Client: The target is a phage tail protein from a Pseudomonadota bacterium.

Target sequence: MIYRNFYKTISDGTIDLDSDTIKVMLCDGSYVPDISHEFKSHITGEVTGTGYTAGGATLANKSIVLDGNESKFDADDVIWGGSTLTARFAVMYASTGVDATSPLIGVWDFGSDKSTNNSAFELTWSSTGILRFKAAA

Starting minibinder: QLPYFDDGTLNMNNEFKFFLRSAALIKEGETEEKEYEGITYTFEWQSEDRVKVTSSEGDTYYLYQEDNTIYLEKEA

Structure prediction before any mutation:
């Protein structure tokens, strides 16, 4: 699910997916995804555990390419090595260093609780990319 | 910097950007009119992830999301 406010922040240049610091945090099942959430400070239920640092991980090797008539945002997969945690959601946001001004991008539901015990927690992005934008022909 | 145009912006045309920023402002049950390049567009909330857009020229569009994709779809 893409947060509704992201439509504004991506279209007016508030977020630059390529140059901004984009982070992915993990949340447990106590978070209730709400499309009207706007900033990282609205997010609840961030996980704790060995191998996880509050605020999550920074996306590496970000790219935005034209794929046919669609724009595609992609990056490296995200890995928390040596982790002991349980997560249900990944929440992506542009980090300003201040939660109240860090705009949200999207939330991914794993469909169930996913747990690690001194192992790698891995977010593998779809082969079609992290985000796509398509105008009708 | 997003999909690389000369101006360094995302590879979305200005019309798509106008629909996106206008739809971001629509709340449950709202209908808003906005003008873009001499055409009046009416934005109507349909659900939390779908906005209907009608133009003064008689065109109909839907702005919605499915999975990780944002669509602007013109009705035939």

Consultant: All structures and binding effects here are computed, and none has been tested experimentally.

Client: Binder loop residue L10 rests against target I10 and I64. Describe the change in predicted affinity from L10F.

Consultant: Predicted affinity rises. F10 keeps those contacts, adds target L17, S71, K72, F73 and F133, and makes a backbone hydrogen bond to S71. The larger ring probably covers this mostly hydrophobic patch more fully. This becomes the working design.

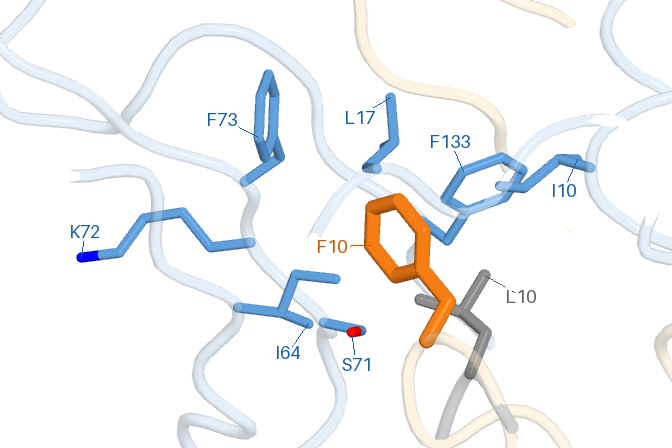
L10F (old side chain gray, new orange) with target I10, I64, S71 and F133 (blue). Only one of the repeated predictions is pictured each time, with dashes for its possible hydrogen bonds; only those that persist from model to model count as bonds in the text.

Client: Binder L2 touches target N69, M12 touches I10 and F133, A24 meets K8, and Q65 hydrogen-bonds to Y7 and the I2 backbone. Assess whether L2A, M12I, A24I and Q65L together damage binding.

Consultant: They do; predicted binding suffers badly, and no reliable complex emerges. Leucine cannot make Q65's side-chain hydrogen bonds, a plausible cause, though any of the substitutions could contribute.

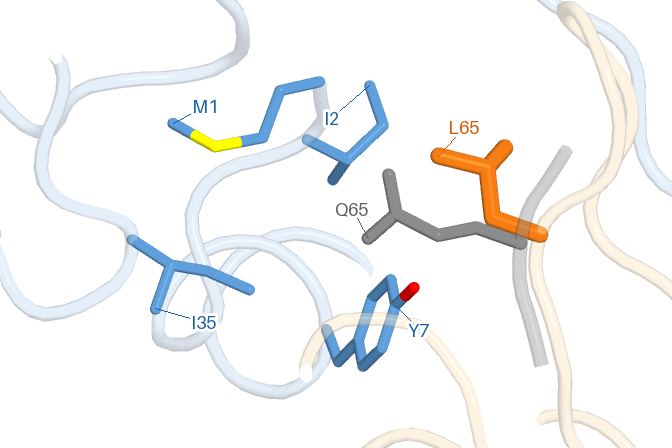
Q65L with target M1, I2, Y7 and I35.

Client: Binder F5 lies against target L66, N69 to S71, K134 and A135; L20 against Y7, S11 and F133; and L72 pairs its backbone with K134 and A136. Summarise the binding consequence of F5L, L20E and L72Y.

Consultant: Greatly reduced binding is predicted, with no dependable placement of the binder. Burying a charge at helix position 20 may be costly, but its effect isn't isolated.

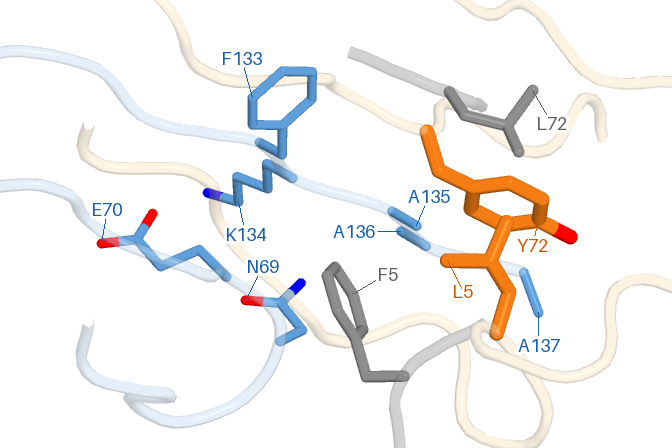
F5L and L72Y with target N69, E70 and F133 to A137.

Client: Binder F10 spans the target patch around I10, I64 and F73. Is it true that F10I would leave binding unaffected?

Consultant: No, predicted binding would drop. The isoleucine retains only target F133, suggesting that a shorter, branched side chain cannot reproduce the ring's reach. The working design keeps F10.

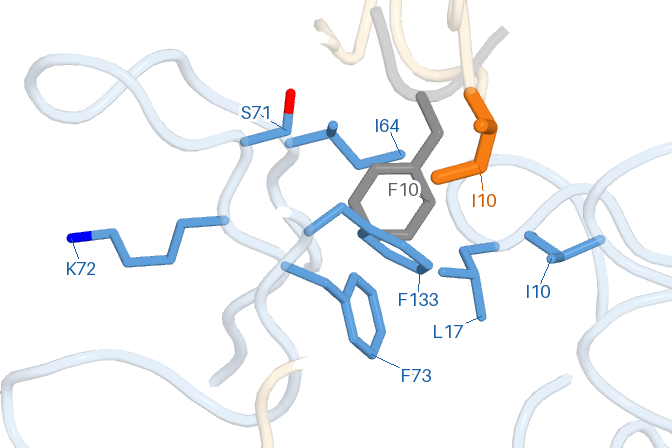
F10I with target I10, I64, F73 and F133.

Client: Binder Y4 touches target A135, E48 meets I35 and makes a backbone hydrogen bond to R4, and N68 pairs backbones with R132. I'm worried Y4I, E48D and N68W might wreck binding. Should I be?

Consultant: No, they're predicted to enhance it. W68 keeps the pairing and adds target I2, G106, V107 and W108. Binder I4 covers target F133 to A135, while D48 preserves the glutamate's contacts. Extra nonpolar burial probably helps, though no single substitution can take the credit. All three enter the working design.

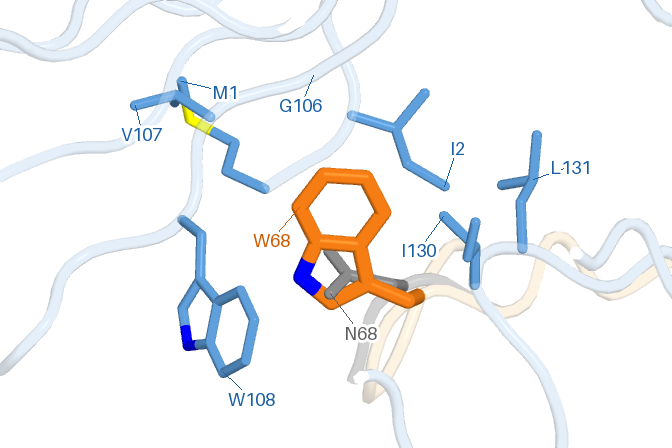
N68W with target I2, G106, V107 and W108.

Client: Binder loop residue F5 now sits against target L66, S71 and F133. How does predicted affinity change with F5W?

Consultant: Predicted affinity falls. W5 keeps L66 and S71 but loses F133. Binder I4 also loses target F133, and F10 loses L66. In this version of the loop, the bulkier ring may displace its neighbours.

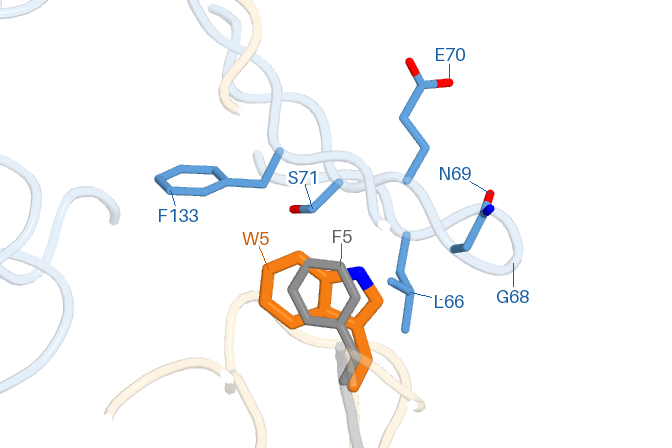
F5W with target L66, S71 and F133.

Client: Binder F10 currently contacts target I64, L66 and S71. Assess whether F10N damages binding.

Consultant: It does; modelled binding suffers severely, with no trustworthy bound arrangement. Small, polar asparagine presumably gives up the ring's packing, and nothing in this design makes up for it.

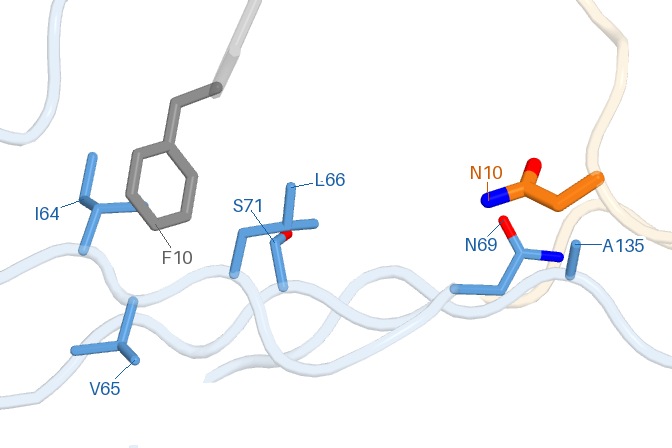
F10N with target I64, L66 and S71.

Client: Binder strand residue Y71 leans on target K134. Summarise the consequence of Y71Q.

Consultant: Reduced predicted binding. Q71 still touches K134, but binder T69 loses its hydrogen bond to target R132, and loop contacts shift. A flat ring may support the lysine's long carbon chain better than flexible glutamine does.

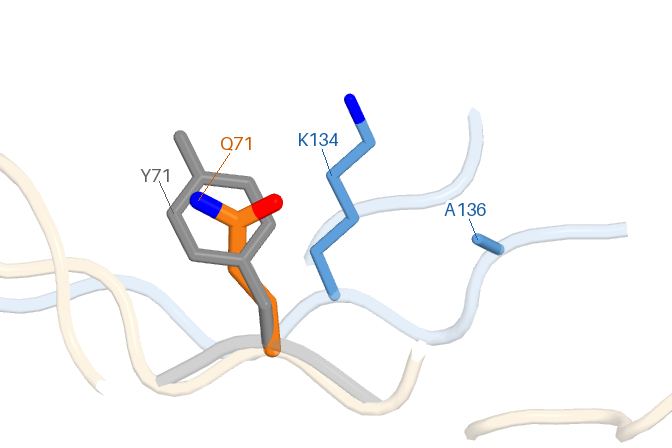
Y71Q with target K134 and A136.

Client: Binder loop residue M12 nestles against target I10 and F133. Is it true that M12K would leave binding unaffected?

Consultant: No, binding is expected to drop. K12 finds no lasting contact, and binder I4 and F10 lose some packing too. Lysine resembles methionine in length, but its charge probably suits these hydrophobic partners poorly.

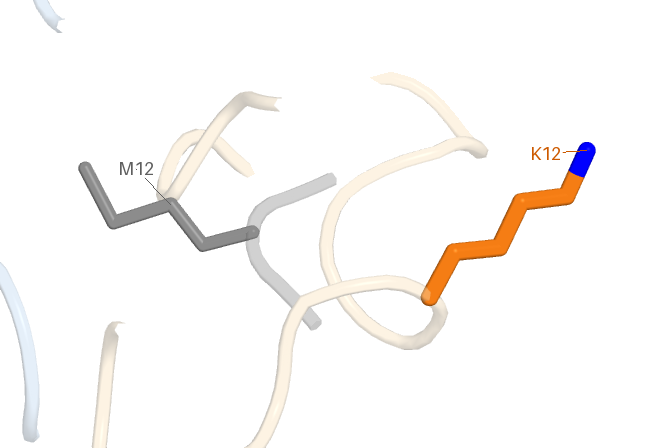
M12K, with no target residue close enough to draw.

Client: I'm worried about F5Y, given binder F5's contacts with target L66, S71 and F133. Should I be?

Consultant: Yes, binding is predicted to worsen sharply. Y5 has no stable contact, and binder I4 comes away from target F133 to A135. The added hydroxyl may be hard to bury without a suitably placed partner.

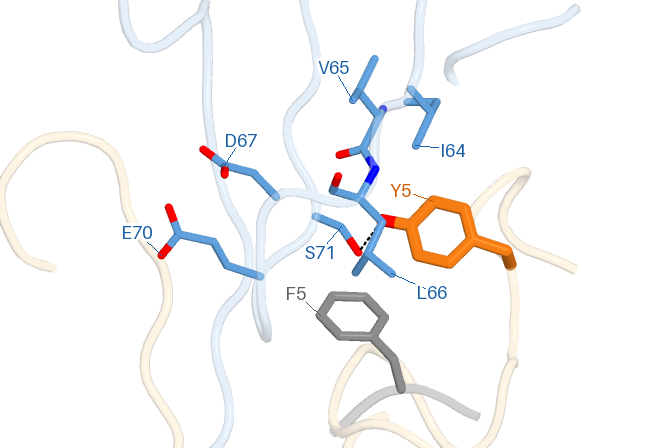
F5Y with target I64, L66 and S71.

Client: Binder L20 touches target Y7 and S11, A24 touches Y7 and K8, and D67 grazes R132. Binder I70 sits among target I2, F6, Y7 and F133, pairing backbones with R132 and K134. Describe the affinity change from L20M, A24L, D67E and I70Y.

Consultant: Predicted affinity falls steeply, leaving no credible complex. Tyrosine may be too large for the space around I70, although the other substitutions cloud that inference.

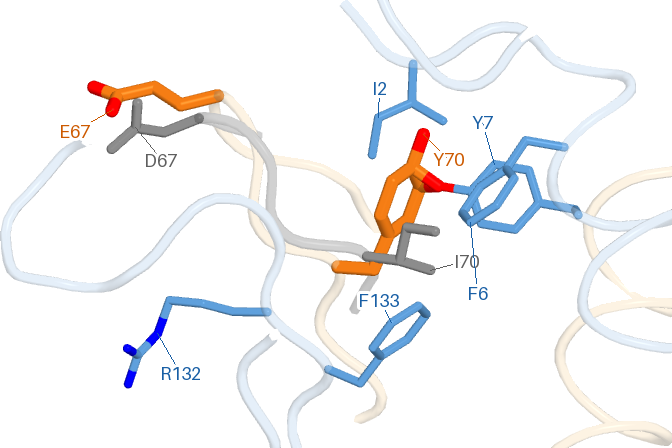
I70Y and D67E with target I2, F6, Y7, R132 and F133.

Client: Binder L20 meets target Y7 and S11, I26 skims R4, and E73 touches A136. Assess whether L20F, I26K and E73D damage binding.

Consultant: They do; predicted binding suffers. F20 trades target S11 for F133, K26 makes a backbone hydrogen bond to R4, and D73 keeps A136. Binder F10 and M12 lose some packing, perhaps because the new ring nudges their loop, but the cause isn't isolated.

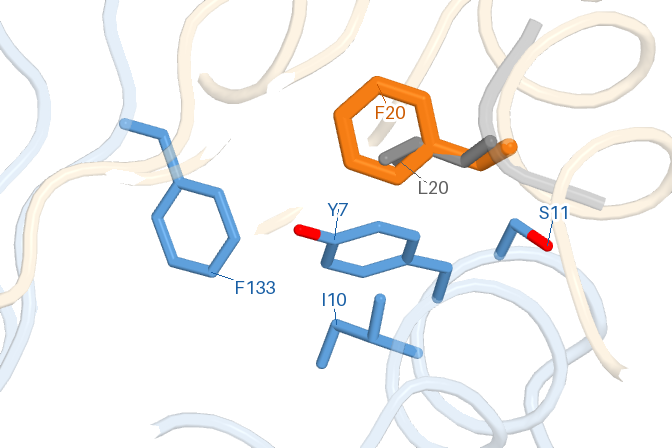
L20F with target Y7, I10, S11 and F133.

Client: Binder A23 makes a backbone hydrogen bond to target R4, which W45 brushes. Binder W68 covers target I2 and G106 to W108, while I70 meets I2, F6, Y7 and F133. Summarise the consequence of A23E, W45E, W68I and I70V.

Consultant: Much weaker predicted binding, with no convincing docked structure. Shrinking residues 68 and 70 could remove important packing, and losing W45 could destabilise the binder's own fold. The working design stands.

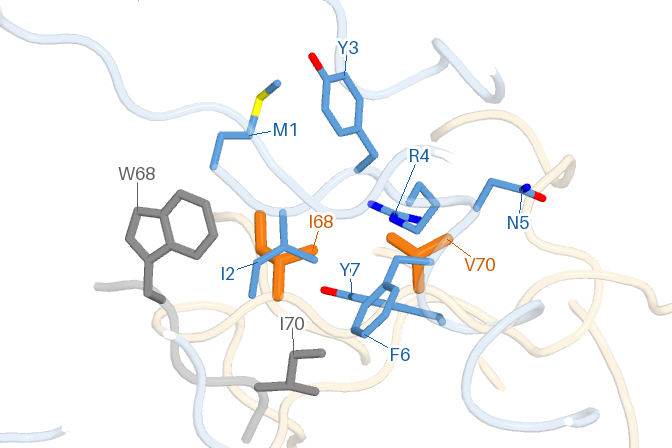
W68I and I70V with target M1 to Y7.

Client: Binder F5 touches target L66, S71 and F133, and F10 touches I64, L66 and S71. Binder S22 has no steady partner, and D49 grazes target R4. Is it true that F5W, F10N, S22A and D49I together would leave binding unaffected?

Consultant: No, predicted binding would rise, although F5W and F10N each hurt alone. W5 lies against target L66 and S71 and now hydrogen-bonds to S71, while binder W68 gains target L131. N10 and I49 make only glancing contacts, and A22 has no lasting one. Perhaps the smaller residue 10 makes room for tryptophan, but S22A and D49I may also contribute. All four join the working design.

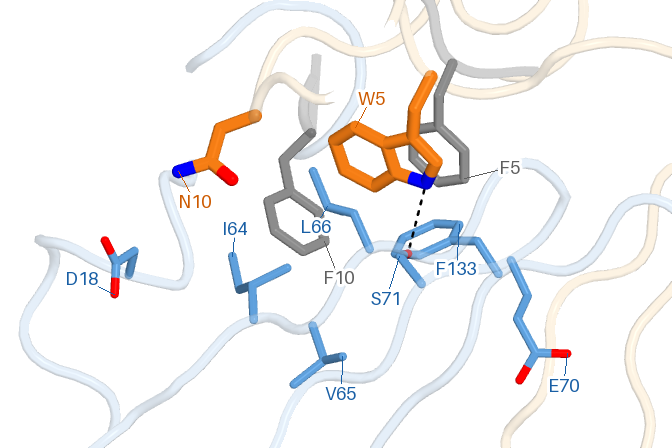
F5W and F10N with target D18, I64, L66 and S71.

Client: Binder W5 has that packing on target L66 and hydrogen bond to S71. Should I worry that W5H might wreck binding?

Consultant: Yes, binding is predicted to worsen. H5 hydrogen-bonds to target D18 instead, binder D7 picks up target D16 and L17, and binder I4 loses F133 and K134. The smaller, more polar ring seems unable to hold the loop in place.

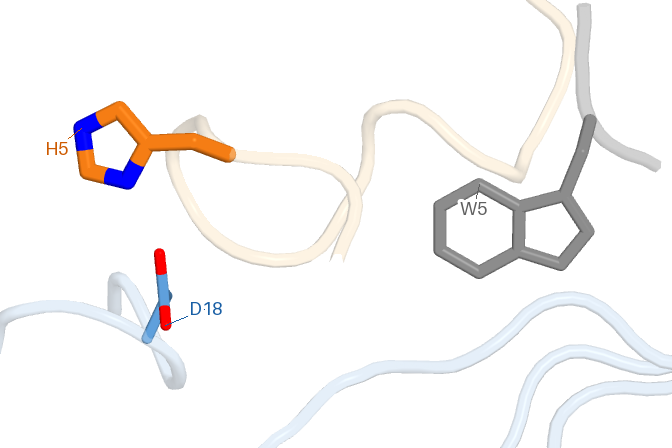
W5H with target D18.

Client: Binder loop residue I26 now makes a backbone hydrogen bond to target R4. Describe the affinity change from I26L.

Consultant: Predicted affinity rises. L26 only brushes R4, while binder I4 regains target A135. These contacts don't clearly explain the gain. The working design takes on L26.

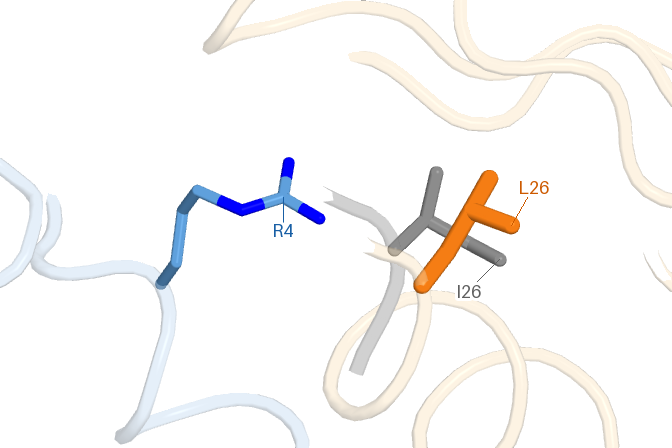
I26L with target R4.

Client: Binder strand residue T60 has no persistent target contact. Assess whether T60V damages binding.

Consultant: It doesn't; predicted binding is about the same. Valine has no steady contact either, so losing the hydroxyl probably matters little to the interface. The working design keeps T60.

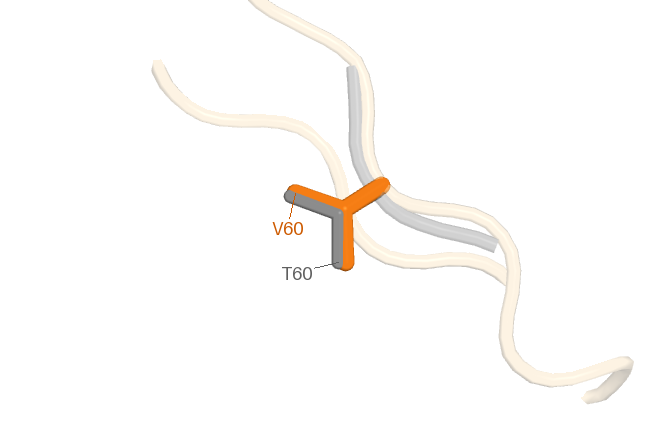
T60V, with no target residue close enough to draw.

Client: Binder loop residue G38 also lacks a regular target partner. Summarise the consequence of G38D.

Consultant: Essentially unaltered predicted binding. D38 doesn't engage the target. Elsewhere, binder R21 gains a salt bridge with target D12 and binder M12 loses target I10, with no evident net benefit. G38 stays.

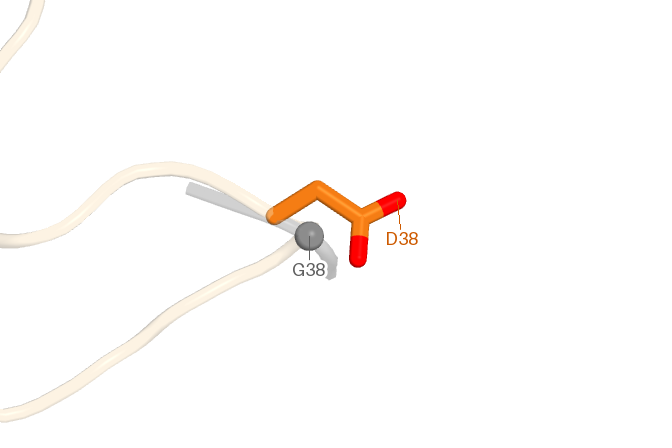
G38D, with no target residue close enough to draw.

Client: Which design comes out best overall?

Consultant: The one carrying Y4I, F5W, L10N, S22A, I26L, E48D, D49I and N68W relative to the start. Its predicted binding is far better, and its interface is modelled with confidence.

Final sequence: QLPIWDDGTNNMNNEFKFFLRAAALLKEGETEEKEYEGITYTFEWQSDIRVKVTSSEGDTYYLYQEDWTIYLEKEA

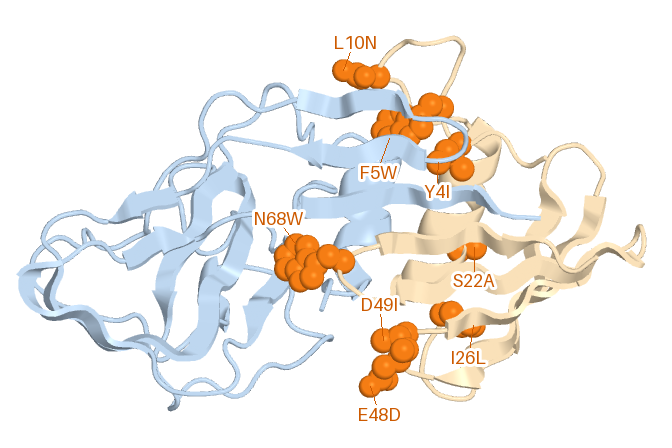
The final complex, with the target pale blue, the binder pale orange and side chains that differ from the start as orange spheres.

Client: What does this target want from a binder?

Consultant: The predictions favor backbone pairing from binder residues 68, 70, 72 and 74 to target R132, K134 and A136, with hydrophobic packing around it. Binder W68 lays a large aromatic ring over target G106 to W108 and L131, I70 fits a branched side chain among I2, F6, Y7 and F133, and Y71 sets its ring against K134. Nearby, polar Q65 hydrogen-bonds to target I2 and Y7, while the binder helix offers leucine at 20 and alanine at 24 to target Y7.

In the binder's first loop, they favor nonpolar I4 and M12 against target F133, and a large ring at position 5 against L66. Positions 5 and 10 are best judged together: F5 does best with F10, whereas W5 succeeds in a combination that includes N10.

They argue against lysine at 12, tyrosine or histidine at 5, and glutamine at 71. Designs that replace L20, Q65 or I70 also fare worse, though always alongside other substitutions, so those warnings are less certain.